# Designing a minibinder against RimM

The target is ribosome maturation factor RimM from Chitinophagales.

Target sequence: MEQDSLIKIGHLNKTFGLKGHIRAFIEPGILSRLKKLEVIFLNKQNNLLPFFTDEADLDPSGHCMLHFEEVKDKTTADGLVRKEIFIDEKYLKKLKPYQRLADFIGFKLSDEKYGELGILENIIELPQHELGQFIYNKKEILFPWIKEIVLRIDKRKKEIRVLLPEGLMDVYL

Starting binder: MTNKELAAAALGIIYEILGDDFSDKELKEIVKKILKKLAKGEERVNEDEFEEYIEDILEEVFALKRERRRERGRDRDRDRR

Predicted structure:
């Protein structure tokens, strides 16, 4: 079987509406490399079957809304919930060397409002996001690693500038 | 999984999906509403509960996005005089 070129890119989540739309998560690092999202493969009973995408609302966060030509109602879509999504590598730009988020552990964190926050202690992987973790006033603070919050990384100075949403600190106190 | 992890994930969803459609003031209010709902949860949640909370948040967030886009559609029609 010529399945060696298929790679996992994410998974399907809950159905949406009555016409077969499905929410999905595609890893943001993979999403940024997509040339096209014309066909994906889903694992059904240990067989990777093609599904042709006719609608795709792709957000850079990885949270997407998909619709497939083969899926026309909620009942059919419900059968696909939680299935892993695979794509042929040919639809991806070649992988470039990338900096792992763990390589930023130890960098100094700063925020315009709060000033120096301490250091990045850990990276936590969740299905939806990577989270950064730091300690502030003896409390564990978690923030999503997204472009709206992680504004700039200075690798030379080992510094990260963030923009923490108001009230974030209050959630963890 | 912890409620802190859930809260951080919720913030990520709100800002990533709604950030281009809502002002900073509006985003703050949306964050407050959603986090207030989460604060009533237990300190820890199992994987199925975590996923369910995330899906509920996604439903609310995409509904807000669609409503904002519908409002923009009506405003454009009025501005085309």
């Amino acid at each position: 079987m010529e399945q060696d070129s298929l790679i996992k890119i994410g998974h399907l989540n809950k159905t949406f509406g009555l016409k077969g739309h499905i929410r999905a998560f595609i890893e943001p690092g993979i999403l940024s490399r997509l040339k096209k999202l014309e066909v994906i493969f889903l694992n059904k009973q240990n067989n990777l079957l093609p599904f042709f995408t006719d609608e795709a609302d792709l957000d850079p966060s990885g949270h997407c809304m998909l619709h497939f030509e083969e899926v026309k109602d909620k009942t059919t879509a419900d059968g696909l919930v939680r299935k892993e999504i695979f794509i042929d590598e040919k639809y991806l730009k070649k992988l470039k060397p990338y900096q792992r988020l763990a390589d930023f552990i130890g960098f100094k964190l700063s925020d315009e409002k709060y000033g120096e926050l301490g250091i990045l202690e850990n990276i936590i992987e969740l299905p939806q996001h990577e989270l950064g973790q730091f300690i502030y006033n003896k409390k564990e603070i978690l923030f999503p690693w997204i472009k709206e919050i992680v504004l700039r990384i200075d690798k030379r100075k080992k510094e990260i500038r963030v923009l923490l949403p108001e009230g974030l600190m209050d959630v963890y106190l | 999984m912890t409620n802190k992890e859930l809260a951080a994930a919720a913030l990520g969803i709100i800002y990533e999906i709604l950030g281009d459609d809502f002002s900073d003031k509006e985003l703050k209010e949306i964050v407050k509403k959603i986090l207030k709902k989460l604060a009533k949860g237990e300190e820890r949640v199992n994987e199925d509960e975590f996923e369910e909370y995330i899906e509920d948040i996604l439903e609310e967030v995409f509904a807000l996005k669609r409503e904002r886009r519908r409002e923009r559609g009506r405003d454009r029609d009025r501005d085309r005089r």

All structures and mutation effects here come from a prediction model's assessment of the interface, not from measurements.

## Helix 1 and the target's strands

The first mutant, A8V/Y15S, is computed to be strongly unfavorable. In the starting binder, Ala8 rests against the target's Leu131 and Leu142, while Tyr15, further along helix 1, meets the target's Pro165. The mutant cannot be placed reliably on the target. Valine may crowd a site suited to a methyl group, or serine may give up useful ring packing, but the pair does not separate these effects.

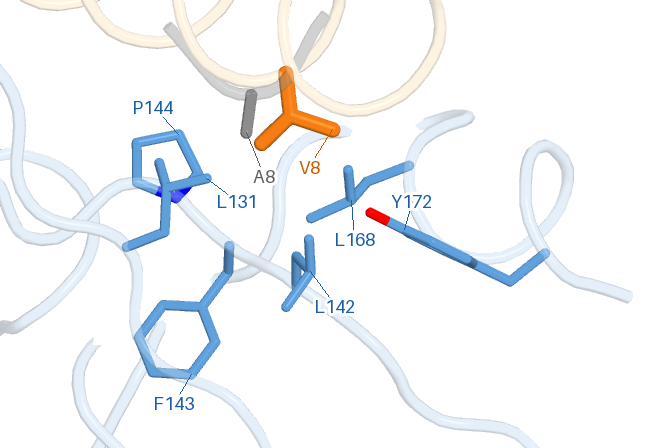
A8V among the target's Leu131, Leu142 and Phe143, with the old side chain gray, the new one orange and target residues blue. These views use one predicted model apiece and draw its polar contacts as dashes; the text goes by what most predictions agree on, which may be fewer bonds.

With E5M/K28E, predicted binding is improved. The binder's Glu5 holds a charge against the target's Leu131 and Leu142; methionine keeps both contacts and adds Ile124, plausibly a better match for these hydrophobic strand residues. On binder helix 2, Lys28 gives up its salt bridge to the target's Glu166, and the new glutamate finds no lasting partner. Binder Ala7 also gains contact with the target's Val171. Neither mutation is isolated, and both pass into the parent sequence, the best design so far.

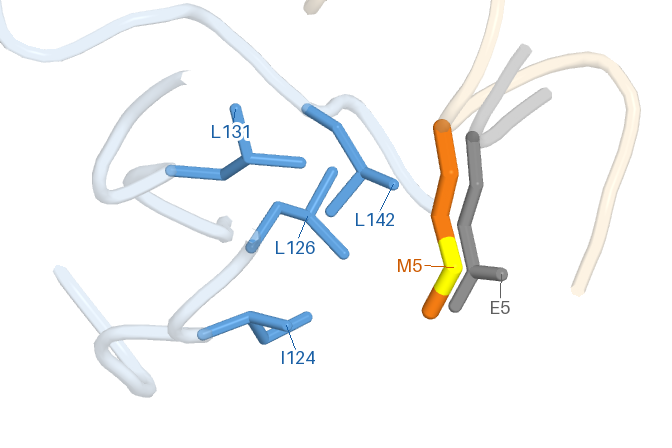
E5M beside the target's Ile124, Leu126, Leu131 and Leu142.

M5L is far inferior by the score. Where the parent's Met5 spans the target's Ile124, Leu131 and Leu142, the leucine mutant has no dependable binding arrangement. Hydrophobicity alone seems insufficient, and methionine's length and flexibility may matter.

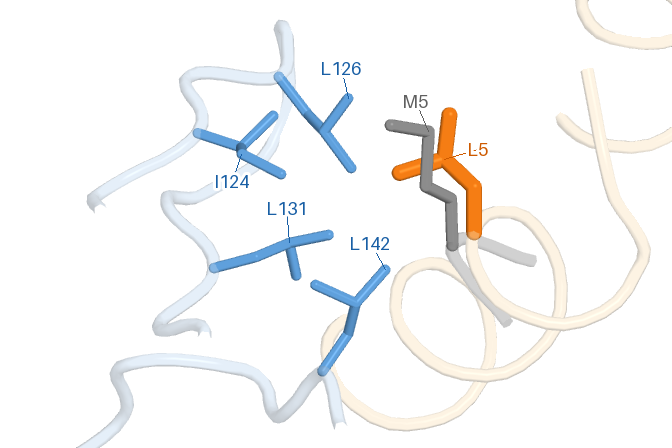
M5L with Ile124, Leu126, Leu131 and Leu142 of the target.

Predicted binding is reduced by M5I. Isoleucine keeps the target's Leu142 and picks up Leu126, but loses Ile124 and Leu131. The binder's Glu28 also ends up near the like charge of the target's Glu166. Taken with leucine, this suggests that shorter, branched side chains fit the patch less well. Met5 stays.

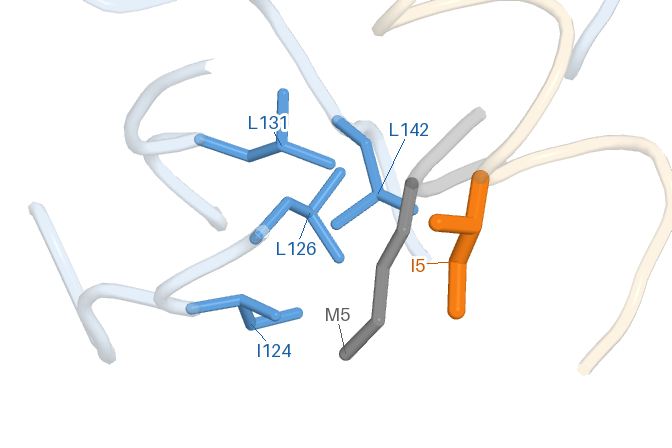
M5I facing the target's Ile124, Leu126, Leu131 and Leu142.

## The two ends of helix 1

E16M/G19S leaves predicted binding essentially unchanged. Near the end of helix 1, the binder's Glu16 lies against the target's Ser61 and Ile146 and hydrogen-bonds to His129. Methionine touches the same residues without the hydrogen bond, and the new Ser19 only grazes the target's Glu148. Small gains and losses elsewhere may cancel out, and the parent sequence is kept.

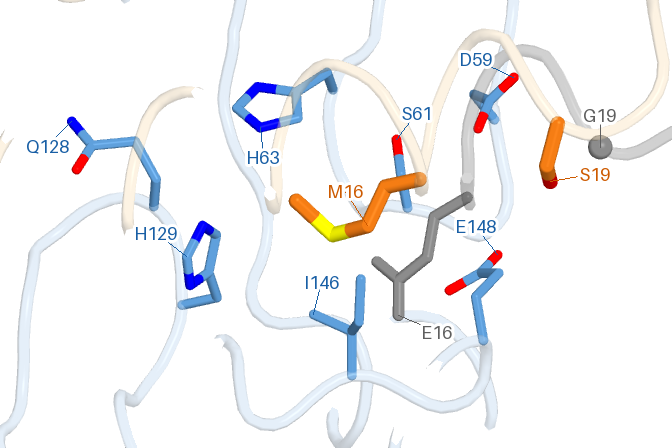
E16M/G19S near the target's Ser61, His129, Ile146 and Glu148.

At the start of the helix, K4A is computed to be unfavorable. The binder's Lys4 hydrogen-bonds to the backbone of the target's Glu140 and lies along Leu142 and Tyr172. Alanine still touches Tyr172 and bonds to it through its own backbone, but loses Glu140 and Leu142. Lysine's long stem and polar tip therefore probably contribute, and it is retained.

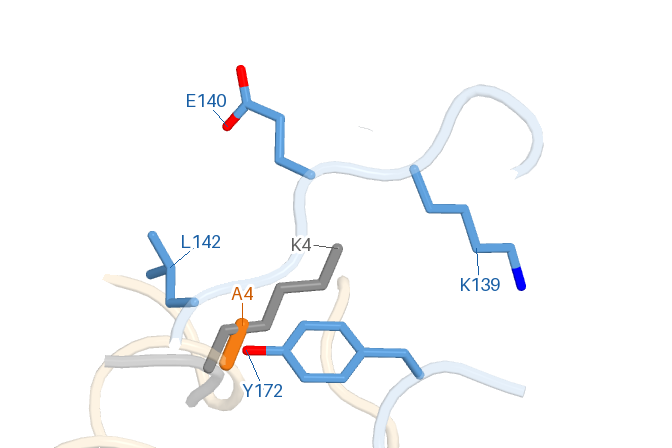
K4A with the target's Lys139, Glu140, Leu142 and Tyr172.

## Along helices 1 and 3

The mutant L11A/K65I is inferior by the score. In the middle of helix 1, the binder's Leu11 contacts the target's Pro144, Pro165 and Leu168, whereas alanine reaches only Leu168. On helix 3, replacing Lys65 removes a faint contact with the target's Asp57 and Asp59. The binder also shifts on the target. Lost packing or lost charge attraction could be responsible, and the pair is dropped.

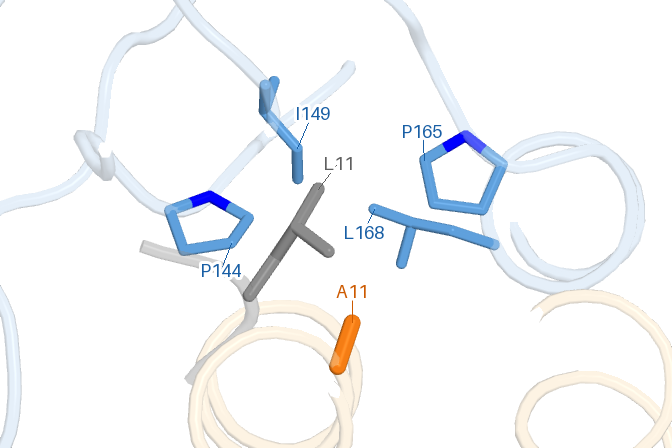
L11A beside the target's Pro144, Ile149, Pro165 and Leu168.

I17V/R66H comes out about level with the parent sequence. The binder's Ile17 only brushes the target's Asp59 and His63, and its Arg66 on helix 3 leans on the target's Phe16. Neither replacement keeps a consistent contact, which suggests that these interactions add little. Neither is adopted.

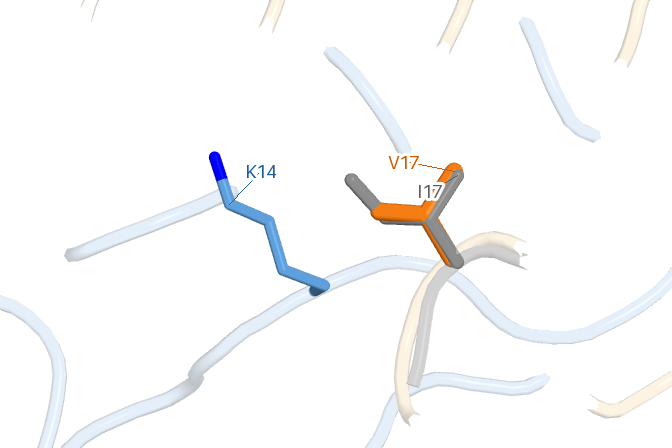
I17V near the target's Lys14, with the old binder superimposed on the new pose.

## Helix 1 and the target's C-terminal region

For K4W, predicted binding is sharply reduced. The parent's Lys4 links the target's Glu140 backbone with Leu142 and Tyr172, but the tryptophan mutant yields no trustworthy placement. A rigid, bulky ring probably cannot reproduce the reach and hydrogen bonding of a slender lysine.

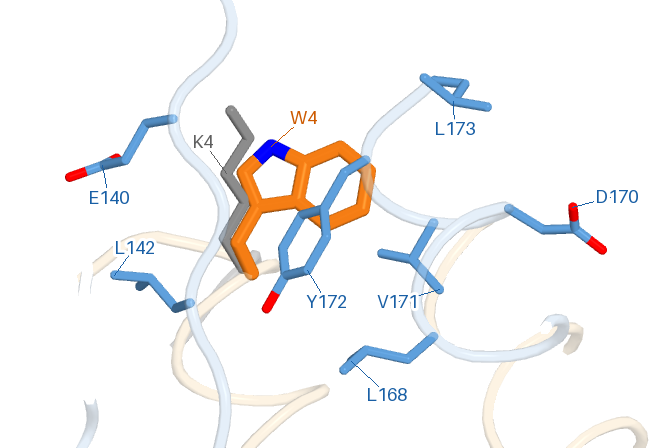
K4W laid onto the parent's pose, near the target's Glu140, Leu142, Val171 and Tyr172.

A7L is computed to be highly favorable. The binder's Ala7 touches Val171 in the target's C-terminal helix, while leucine reaches the neighboring Tyr172. A larger hydrocarbon side chain plausibly buries more of that aromatic ring. The effects spread as well: binder Met5 adds the target's Leu126, and binder Glu28 now meets the target's Pro165 and hydrogen-bonds to the Glu166 backbone. Leu7 joins the parent sequence.

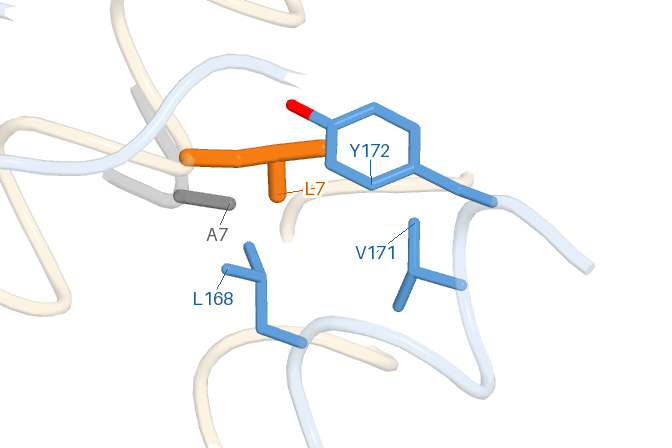
A7L against the target's Leu168, Val171 and Tyr172.

By the score, Y15K is greatly inferior. In the parent, the binder's Tyr15 lies across the target's Ile146, Glu148 and Pro165. Lysine could in principle pair with Glu148, yet no convincing complex emerges. These loops seem to favor a broad ring over a complementary charge, in keeping with the earlier mutant containing Y15S.

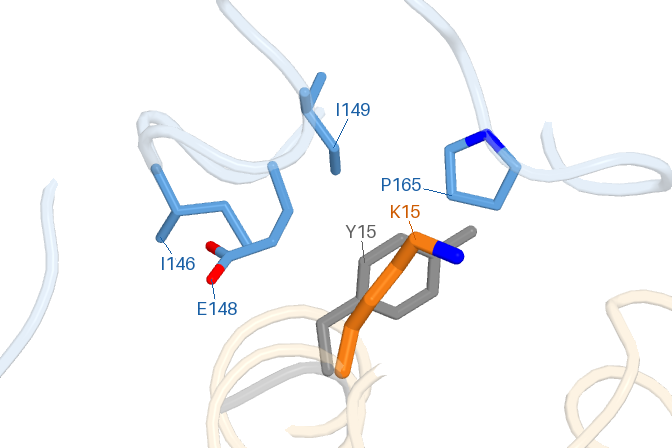
Y15K among the target's Ile146, Glu148, Ile149 and Pro165.

L11A, now made alone, improves predicted binding. The binder's Leu11 contacts the target's Pro144, Ile149, Pro165 and Leu168, and alanine again keeps only Leu168. This time, however, the binder's Leu7 and Leu35 both gain contact with the target's Val171, so the smaller residue may let helices 1 and 2 settle against the target's helix. The contrast with L11A/K65I could reflect either the absence of K65I or the presence of Leu7. Ala11 is carried forward.

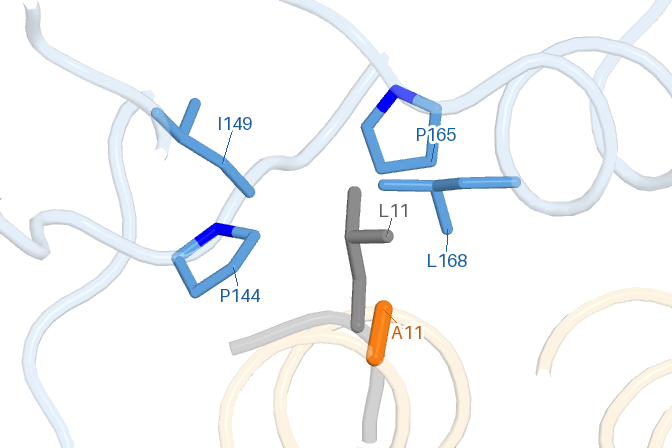
L11A with Pro144, Ile149, Pro165 and Leu168 of the target.

## Helix 2 and the edges of the interface

E16M/E28K is computed to be unfavorable. The binder's Glu28 hydrogen-bonds to the backbone of the target's Glu166 and Gly167 and touches Pro165. Lysine trades these interactions for a salt bridge to Glu166. Meanwhile, binder Met16 keeps the target's Ile146, adds His129 and removes a like charge near Glu148. Since E16M was tolerated in an earlier pair, suspicion falls on E28K, though it is not isolated. A carboxylate suits the exposed backbone NH groups at the start of a helix, which may be worth more here than a salt bridge.

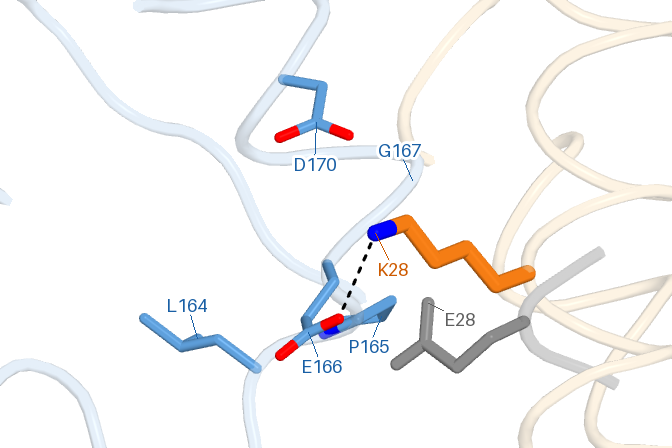
E28K beside the target's Pro165, Glu166 and Gly167.

Predicted binding is about the same with E55L/R69H. Both positions lie on binder helix 3, and neither has a persistent target contact before or after the change, which likely explains the indifference. The parent sequence stands.

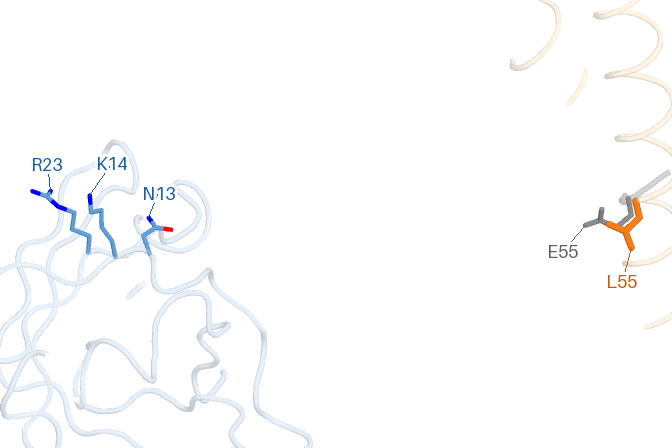
E55L with the target's Asn13, Lys14 and Arg23.

K32H is computed to be roughly neutral. On helix 2, the binder's Lys32 forms a salt bridge with the target's Glu166 and rests on Gly167; histidine keeps only Gly167. That charge pair appears to add little, as is common where water competes for the charges. The mutation is not kept.

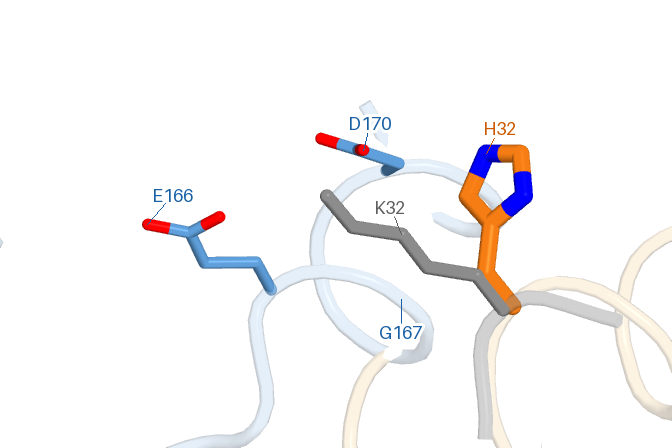
K32H near the target's Glu166, Gly167 and Asp170.

Back on helix 1, K4L greatly reduces predicted binding. In this parent, the binder's Lys4 makes both a salt bridge to the target's Glu140 and a hydrogen bond to its backbone. Leucine preserves the interactions with the target's Tyr172 but offers Glu140 nothing. Binder Leu7 also loses the target's Tyr172, and binder Ala39 loses Val171. Alanine, tryptophan and leucine all lack lysine's charged tip, the simplest explanation for their shared penalty.

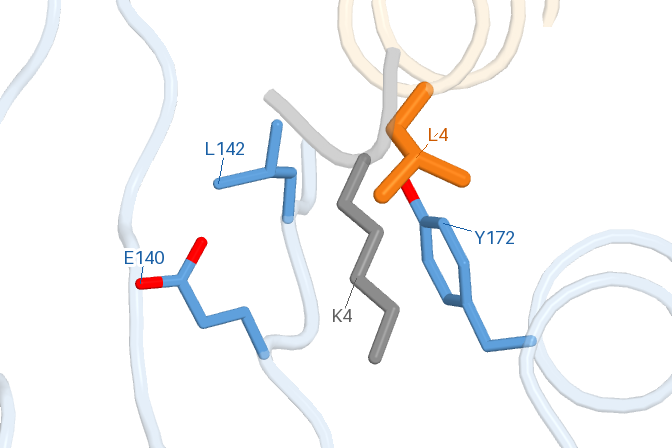
K4L beside the target's Glu140, Leu142 and Tyr172.

R69Q is on a par with the parent sequence by the score. Neither arginine nor glutamine at this position on binder helix 3 steadily engages the target, and the parent is retained.

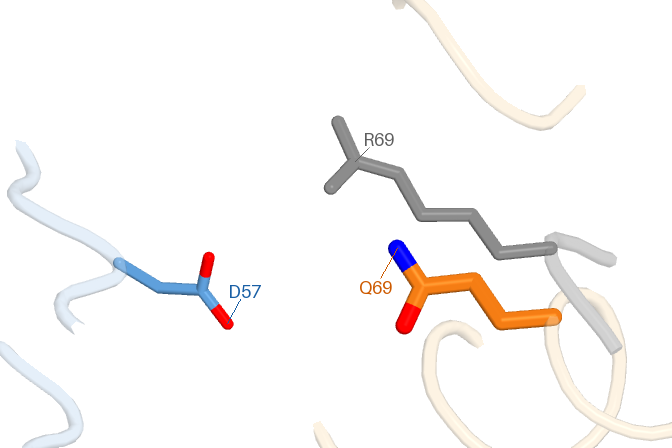
R69Q with the target's Asp57.

## What RimM wants from a binder

The best design overall is E5M/A7L/L11A/K28E, which is far superior to the start by the score and has a confidently predicted interface.

Final binder: MTNKMLLAAAAGIIYEILGDDFSDKELEEIVKKILKKLAKGEERVNEDEFEEYIEDILEEVFALKRERRRERGRDRDRDRR

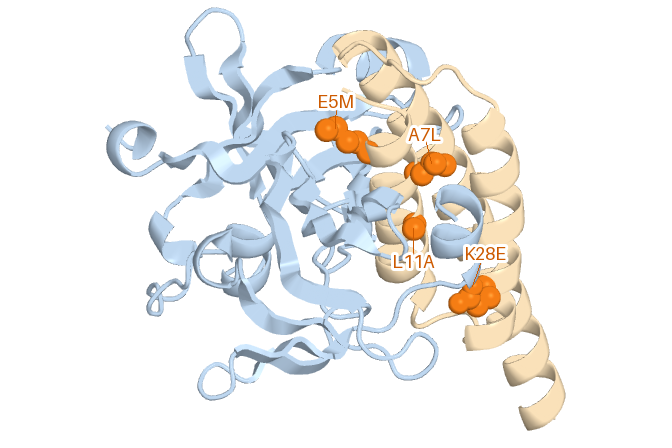
The final complex, with the target pale blue, the binder pale orange and side chains that differ from the start as orange spheres.

The predictions favor an interface carried by binder helix 1 and supported by helix 2. Position 4 prefers lysine, which engages the target's Glu140, over small, aromatic or aliphatic replacements. Position 5 favors flexible methionine across the target's Ile124, Leu126, Leu131 and Leu142, with branched leucine and isoleucine best avoided. Position 7 benefits from leucine against the target's Val171 and Tyr172, and in that setting position 11 does better as alanine. Position 15 favors tyrosine over lysine. Keeping position 8 small is prudent, although that evidence comes from a double mutant.

On binder helix 2, paired mutations point to glutamate at position 28, bonded to the backbone of the target's Glu166 and Gly167, while the binder's Leu35 and Ala39 cover the target's Val171. Salt bridges to the target's Glu166 seem dispensable, and changes at binder positions 55 and 69 make little difference. Overall, the predictions reward hydrophobic side chains shaped to their sites, flanked by polar groups that reach the target's backbone.